User: Which surface of bacterial acyl carrier protein does this antibody Fv cover?

Target: MSSKETIRSFFGPELENNRVENGDSLLMAGIIDSLKMMDLITFLEKEFDVSIGDDELMPENFDSIEAIDAFILEKKAA

Starting Fv: VH: QVQLVQSGSELKKPGASVRISCKASGYKSTGYLSNWVRQAPGQGLEWMGWIASVFQIPTYAQAFTGRFVFSLDTSVNTAYLQINSLEAGDTAVYYCARLRHGERIPMAYWGQGTLVTVSS VL: QSALTQPPSASGSPGQSVTISCTGTSSDIGGYDSVSWYQQHPGSAPKLIIYEVSKRPSGVPDRFSGSKSGNTASLTVSGLQAEDEADYYCSSLTSGNKIVFGGGTKLTVL

Predicted starting complex, target first:
């Protein structure tokens, strides 16, 4: 699976049911809340073998599938 | 291991503001929720809301959507509760509490409480 | 508003068992497996003793047990000891990703 497909799999069918595209805001689409975001961070760290700092928890990094994918790519390149 | 230390008691007049701090140590989770819980004298526990470290987005219980402001300073692992336009009814002990990493919605770690007294 | 109803008091003798109820709705206890119980001694911060309905944190004795059926959660304290005398609060996740507490139960050990 591609990294975007892997990231989408965390959310399950809710993305398709709500027509959420990779560039759409997860918060504005009602897909993610504070609890689910915490689970997402744990999933990303485990799945991609990265460490995510508190200072990196910003909307530009996590509010869309595209943003998450780009953030993970940068973490792995560094 | 995990310790939440709150700022000291406050004596304030109506109309003033107060800011309570809650500094965490030994906490190893990246994503966390910092809860605030109020307990008026002789009363039960009242959940005020939480602020998530992710996007630093607060969620307030309905009774606390006005004069109460949650914030975080993640650089010093500290959560803040600001209460504006203090009223006598704000006299209470205010607790911070955090969930344990990987667990869903328990308040596993509690601060010692901060007494705020509002009197003329 | 408190959506969770607890009896205001409960009592038992040393060595007995006491069960404290916590009744909510399908929007909280009935809809989520997020019931927690907190013990509070006078002058102290609350302490988590049960989470996710029935799980005990490390260091909590196994004489504390939790369960739920429908919209009612229960905390059972068996083998009562003097130090169990405290206030007990239930809590649950509710709709809108919010938390509600019960009104609390004062447990007296006679």
């Amino acid at each position: 699976m591609s990294s975007k497909e892997t990231i989408r799999s965390f959310f399950g069918p809710e993305l398709e049911n709500n027509r959420v595209e990779n560039g759409d805001s997860l918060l504005m689409a009602g897909i993610i809340d504070s609890l689910k975001m915490m689970d997402l961070i744990t999933f990303l760290e485990k799945e991609f073998d990265v460490s995510i700092g508190d200072d990196e928890l910003m909307p530009e990094n996590f509010d869309s599938i595209e943003a998450i994918d780009a953030f993970i790519l940068e973490k792995k390149a560094a | 291991q995990v310790q939440l230390v709150q700022s000291g008691s406050e004596l304030k007049k109506p109309g003033a503001s107060v800011r309570i701090s809650c500094k965490a140590s030994g906490y190893k989770s990246t994503g966390y929720l910092s809860n605030w819980v109020r307990q008026a004298p002789g009363q039960g526990l009242e959940w005020m809301g939480w602020i998530a470290s992710v996007f630093q987005i607060p969620t307030y219980a309905q009774a606390f959507t006005g004069r109460f402001v949650f914030s975080l300073d993640t650089s010093v692992n500290t959560a803040y509760l600001q209460i504006n336009s203090l009223e006598a009814g704000d006299t209470a002990v205010y607790y911070c509490a955090r969930l344990r990493h990987g667990e869903r919605i328990p308040m596993a770690y509690w601060g010692q409480g901060t007494l705020v007294t509002v009197s003329s | 508003q408190s959506a969770l109803t607890q009896p205001p008091s409960a009592s038992g003798s040393p060595g007995q068992s006491v069960t404290i109820s916590c009744t909510g709705t399908s929007s909280d206890i009935g809809g989520y497996d997020s019931v927690s119980w907190y013990q509070q001694h006078p002058g102290s911060a609350p302490k988590l003793i049960i989470y996710e309905v029935s799980k005990r944190p490390s260091g909590v004795p196994d004489r504390f047990s939790g369960s739920k059926s429908g919209n009612t959660a229960s905390l059972t304290v068996s083998g009562l000891q003097a130090e169990d005398e405290a206030d007990y609060y239930c809590s649950s996740l509710t709709s809108g990703n919010k938390i509600v507490f019960g009104g609390g139960t004062k447990l007296t050990v006679l």

Advisor: It covers a largely hydrophobic patch of helices and loops, rich in leucine and methionine and bordered by acidic residues. The heavy chain makes most of the contacts. All structures and effects described here are model predictions, untested by experiment.

Binder residues carry H: or L: for the heavy or light chain, and target residues have no prefix. Numbering is sequential along each chain.

User: What does H:F55W in CDR-H2 do?

Advisor: It is expected to reduce affinity. H:F55 nestles among L27, M37, M58, P59, F62 and D63. The mutant cannot be placed reliably, so its contacts are unknown, though the larger ring may be hard to accommodate with the rest of the binder unchanged. The starting design stays.

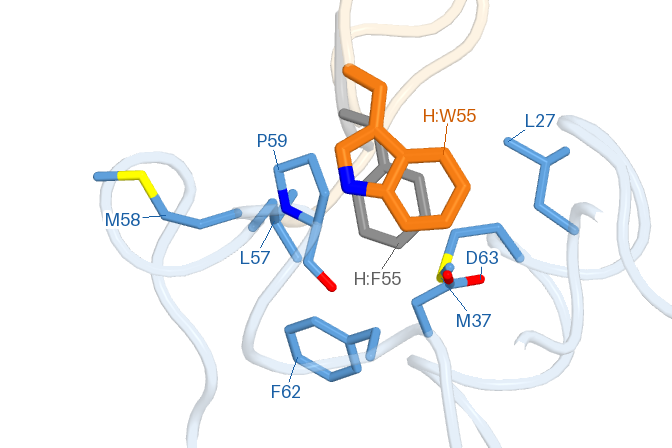
H:F55W near L27, M37, M58, P59 and F62, with the old side chain gray, the new one orange and target residues blue. Each close-up shows one of several predicted models, with close polar atoms joined by dashes; the text goes by what most predictions agree on, which may be fewer bonds.

User: And H:G31R in CDR-H1?

Advisor: Predicted affinity is about the same. Glycine only grazes M38 and D54, whereas arginine lies against I41, forms a salt bridge with E45 and hydrogen-bonds to the I52 backbone. However, H:T30 shifts from I52 to D54, and H:V54 loses target L57. Gains and losses may cancel, and the substitution is not kept.

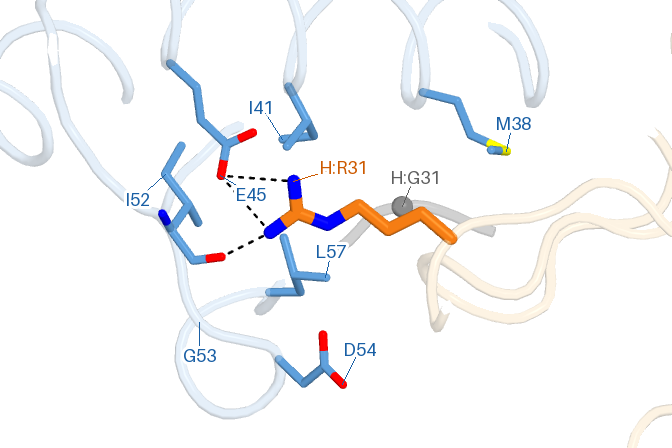
H:G31R with M38, I41, E45, I52 and D54.

User: How does H:I57T in CDR-H2 fare?

Advisor: It comes out behind in the prediction and is dropped. Isoleucine rests against L27, and the smaller, more polar threonine probably covers that leucine less well. This is an inference, since the mutant's binding geometry is uncertain.

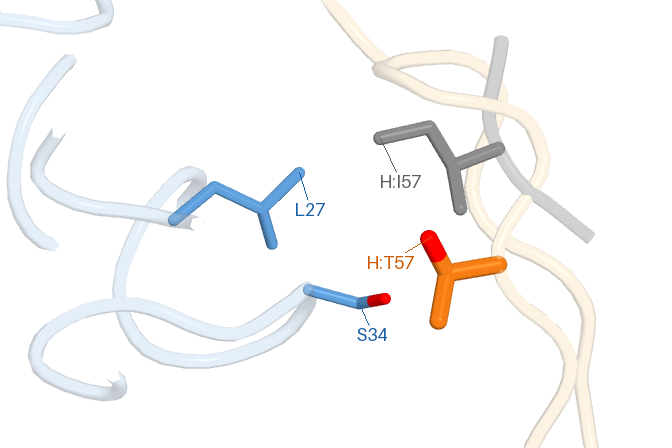
H:I57T beside L27 and S34.

User: What about H:I105V in CDR-H3?

Advisor: The modelled interaction is essentially unchanged, so isoleucine stays. Valine, one carbon shorter, gives up steady contact with L35, and H:F55 loses L27. Those losses appear to cost little in this setting.

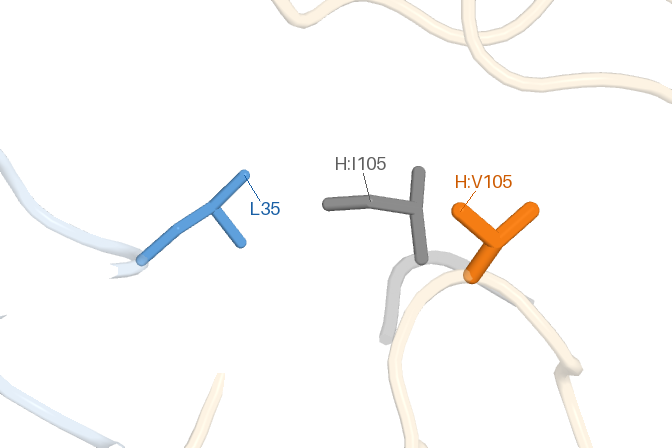
H:I105V next to L35.

User: And H:S29A in CDR-H1?

Advisor: This mutant comes out level in the prediction and is not adopted. Serine and alanine both merely brush D54, suggesting that the hydroxyl contributes little at this edge of the interface.

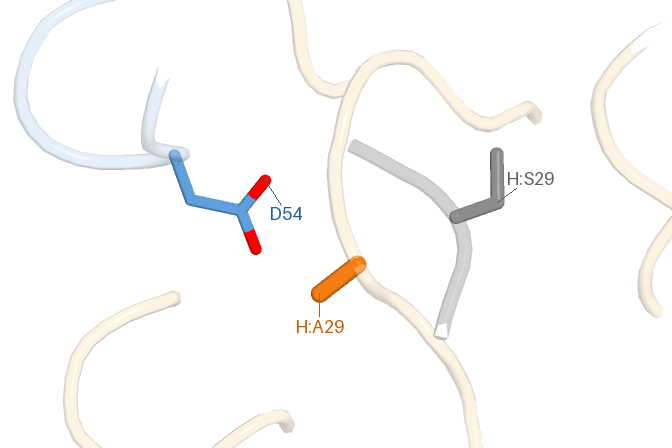
H:S29A next to D54.

User: What happens with H:G31R/H:F55W/H:I57L?

Advisor: The modelled interface improves, making this the best design so far. Where glycine offered almost nothing, H:R31 forms salt bridges with E45 and D54, contacts I41 and target L57, and hydrogen-bonds to the I52 backbone. H:W55 keeps the phenylalanine's partners. H:L57 retains L27, adds D33 and S34, and makes a backbone hydrogen bond to S34.

Nearby, H:L33 and H:T59 also engage S34, while H:T30 trades I52 for D54. Arginine alone was neutral and tryptophan alone unfavorable, so the substitutions may depend on one another. Leucine has not been tried alone, and no single change can take the credit.

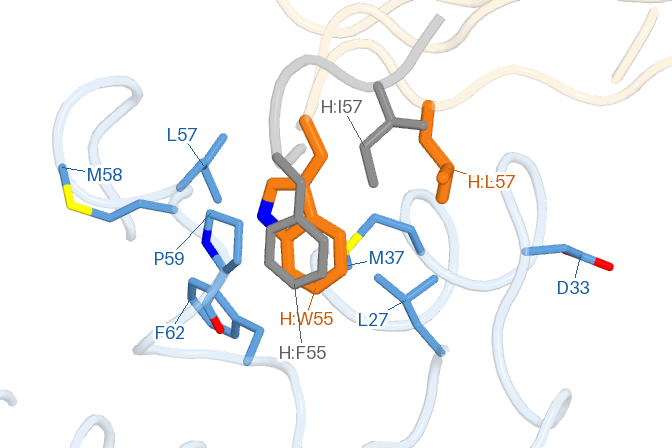
H:F55W/H:I57L among target residues L27, D33, M37, M58, P59 and F62.

User: On that background, what does H:A52G in CDR-H2 do?

Advisor: It is expected to enhance affinity and is carried forward. Alanine sits against S34, which glycine hardly reaches. H:L57 also loses its packing with S34, H:T59 its hydrogen bond there, and L:N97 its packing with D33. These losses do not explain the gain; perhaps removing the methyl lets the loop settle more comfortably.

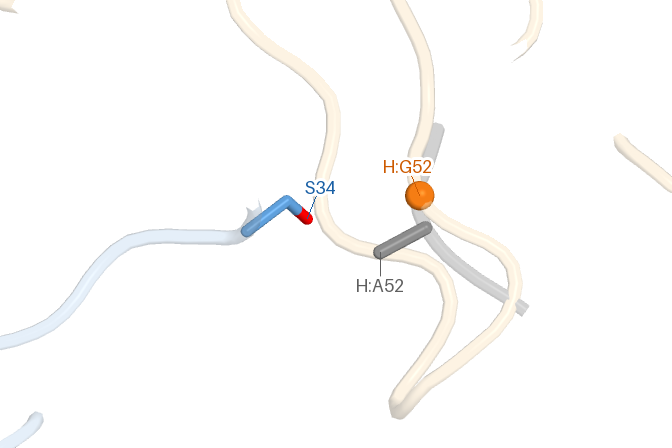
H:A52G beside S34.

User: How about H:L33Y in CDR-H1?

Advisor: The mutant is a far poorer predicted binder. H:L33 fits against S34, L35 and M38 on a target helix. No dependable arrangement emerges with tyrosine, whose long, rigid ring may not fit that space. Leucine is retained.

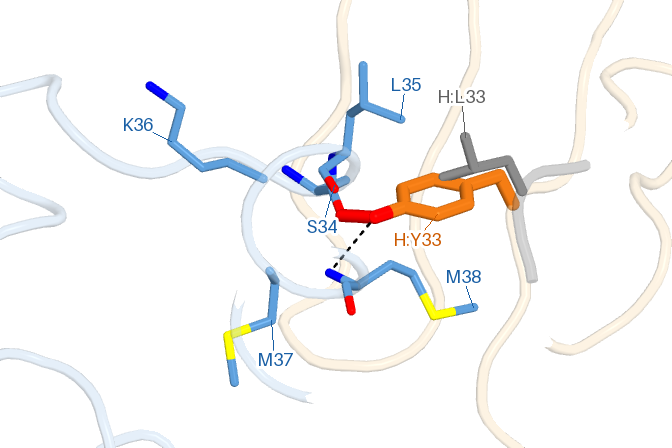
H:L33Y against the target stretch from S34 to M38.

User: And H:L33D/H:W55F/H:R104K?

Advisor: The modelled interaction gets much weaker, and none of the three is kept. Beforehand, H:L33 contacts S34, L35 and M38, H:W55 hydrogen-bonds to the backbone of target L57, and H:R104 in CDR-H3 touches L35 and forms a salt bridge with D39.

The mutant's placement is unresolved. Aspartate brings charge to a mostly hydrophobic spot, phenylalanine lacks the indole's hydrogen-bond donor, and lysine lacks arginine's broad guanidinium group. Any of these could contribute.

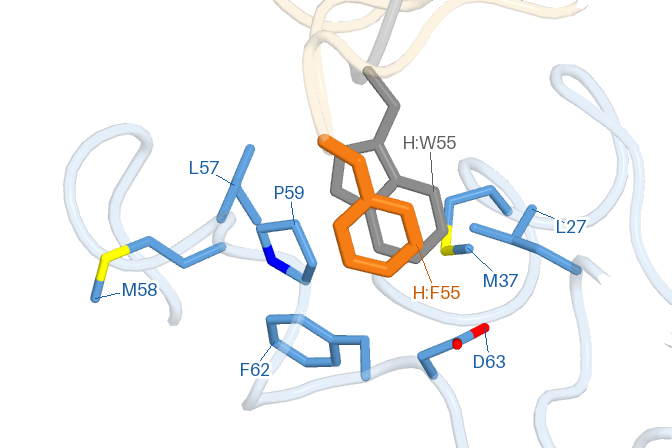
H:W55F among target residues M37, L57, M58, P59 and F62.

User: What does H:L57K do?

Advisor: It falls far behind in the prediction and is discarded. H:L57 contacts L27 and D33 and bonds to S34 through its backbone. Lysine might seem a partner for D33, but the mutant has no well-defined binding mode. A nonpolar neighbor for L27 probably matters more than a possible charge pair.

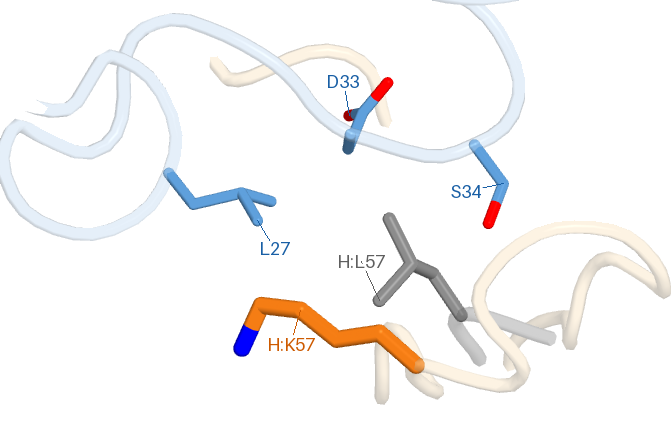
H:L57K near L27, D33 and S34.

User: And H:L57W?

Advisor: The modelled interface deteriorates, so leucine stays. Tryptophan preserves the L27 contact and the backbone hydrogen bond to S34 but loses D33. Shape therefore seems to matter here as well as hydrophobicity.

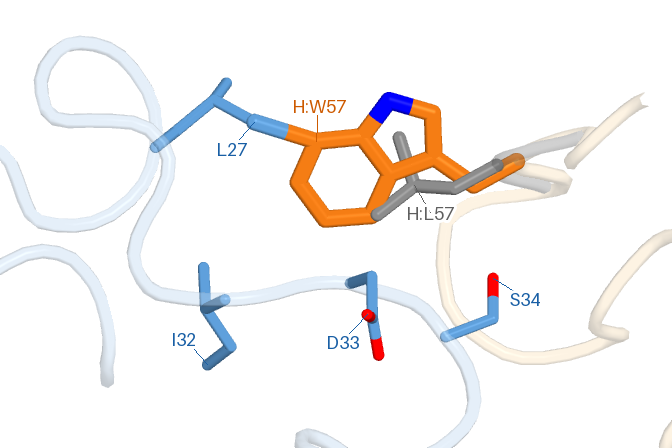
H:L57W with L27, I32, D33 and S34.

User: What about H:V54T/H:L57F/L:N97V?

Advisor: Together they are expected to reduce affinity sharply, and they are not adopted. In the best design so far, H:V54 in CDR-H2 meets M37, I41 and target L57, while L:N97 in CDR-L3 hydrogen-bonds to D33 and touches L35.

The new contacts cannot be established. Threonine adds polarity among hydrophobic residues, phenylalanine enlarges the side chain facing L27 and D33, and valine removes a hydrogen-bonding amide. Their individual effects cannot be separated.

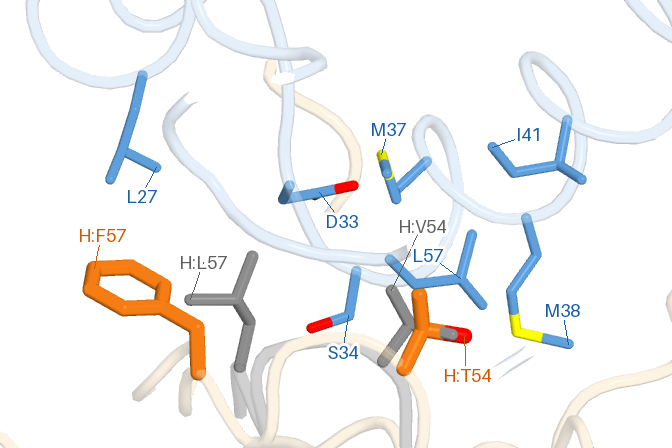
H:V54T/H:L57F near target residues L27, D33, M37, I41 and L57.

User: How does H:I105V fare on the current background?

Advisor: It comes out ahead in the prediction and becomes the best design so far. Both isoleucine and valine now contact L35, whereas valine lost that contact in the starting background. The contacts do not reveal why valine is preferred, but the result shows that a neutral substitution can behave differently once other positions change.

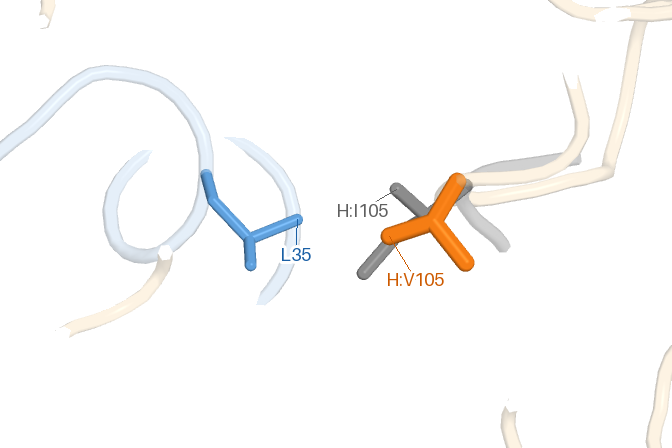
H:I105V alongside L35.

User: And L:L93A in CDR-L3?

Advisor: The modelled interface deteriorates markedly, and leucine is kept. L:L93 leans against L35, but alanine makes no lasting target contact, and H:R104 loses L35 too. The leucine probably both covers L35 and helps position CDR-H3 around it.

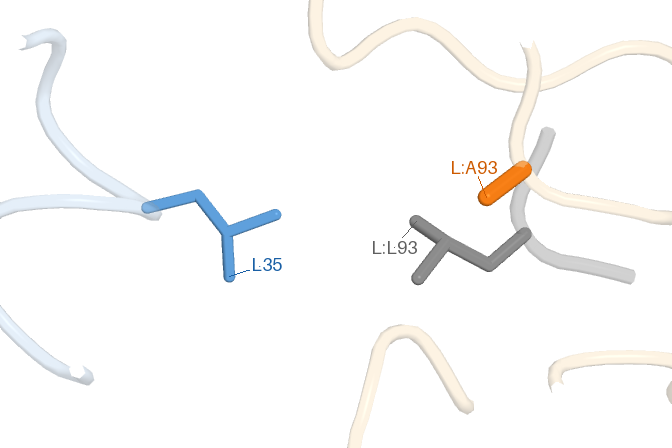
L:L93A beside L35.

User: What does H:R104M do?

Advisor: It gives a poorer predicted binder and is set aside. Arginine lies along L35 and D39 and forms a salt bridge with the latter, while methionine holds no consistent contact. A long, uncharged side chain apparently cannot do the same job beside this aspartate.

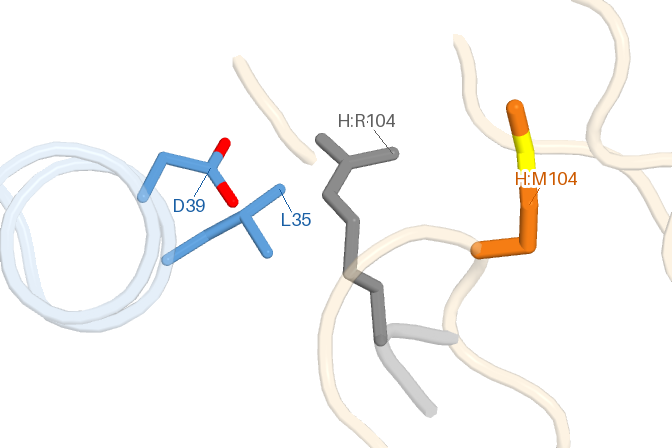
H:R104M with L35 and D39.

User: Which design is best overall?

Advisor: The one carrying H:G31R/H:A52G/H:F55W/H:I57L/H:I105V. It is a far better predicted binder than the start, with a confidently modelled interface.

Final Fv: VH: QVQLVQSGSELKKPGASVRISCKASGYKSTRYLSNWVRQAPGQGLEWMGWIGSVWQLPTYAQAFTGRFVFSLDTSVNTAYLQINSLEAGDTAVYYCARLRHGERVPMAYWGQGTLVTVSS VL: QSALTQPPSASGSPGQSVTISCTGTSSDIGGYDSVSWYQQHPGSAPKLIIYEVSKRPSGVPDRFSGSKSGNTASLTVSGLQAEDEADYYCSSLTSGNKIVFGGGTKLTVL

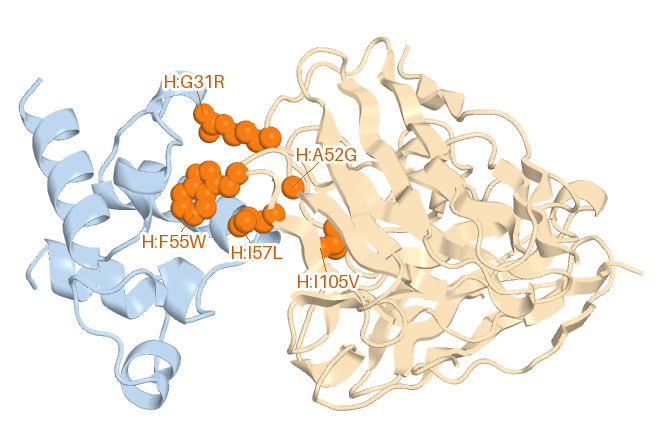
The whole final complex, with the target pale blue, the binder pale orange and side chains that differ from the start as orange spheres.

User: What does this target want from a binder?

Advisor: The predictions favor a closely fitted hydrophobic center. L35 is surrounded by H:L33, H:W50, H:V105 and L:L93, while H:V54 covers M37 and target L57. H:W55 lies among M37, M58, P59 and F62, although tryptophan is favored only in combination with other changes. A medium-sized aliphatic residue, H:L57, suits L27, and the tiny H:G52 makes a backbone hydrogen bond to S34 in the final model.

Around that center, they favor positive charges and hydrogen-bonding groups facing the acidic rim: H:R104 at D39, H:R31 and H:T30 at D54, and L:N97 at D33.

They disfavor tyrosine in place of H:L33, polar, charged or very bulky residues at H:57, shortening L:L93 to alanine, and replacing H:R104 with uncharged methionine. Because some predicted effects depend on the background, each substitution is best judged alongside the others it will accompany.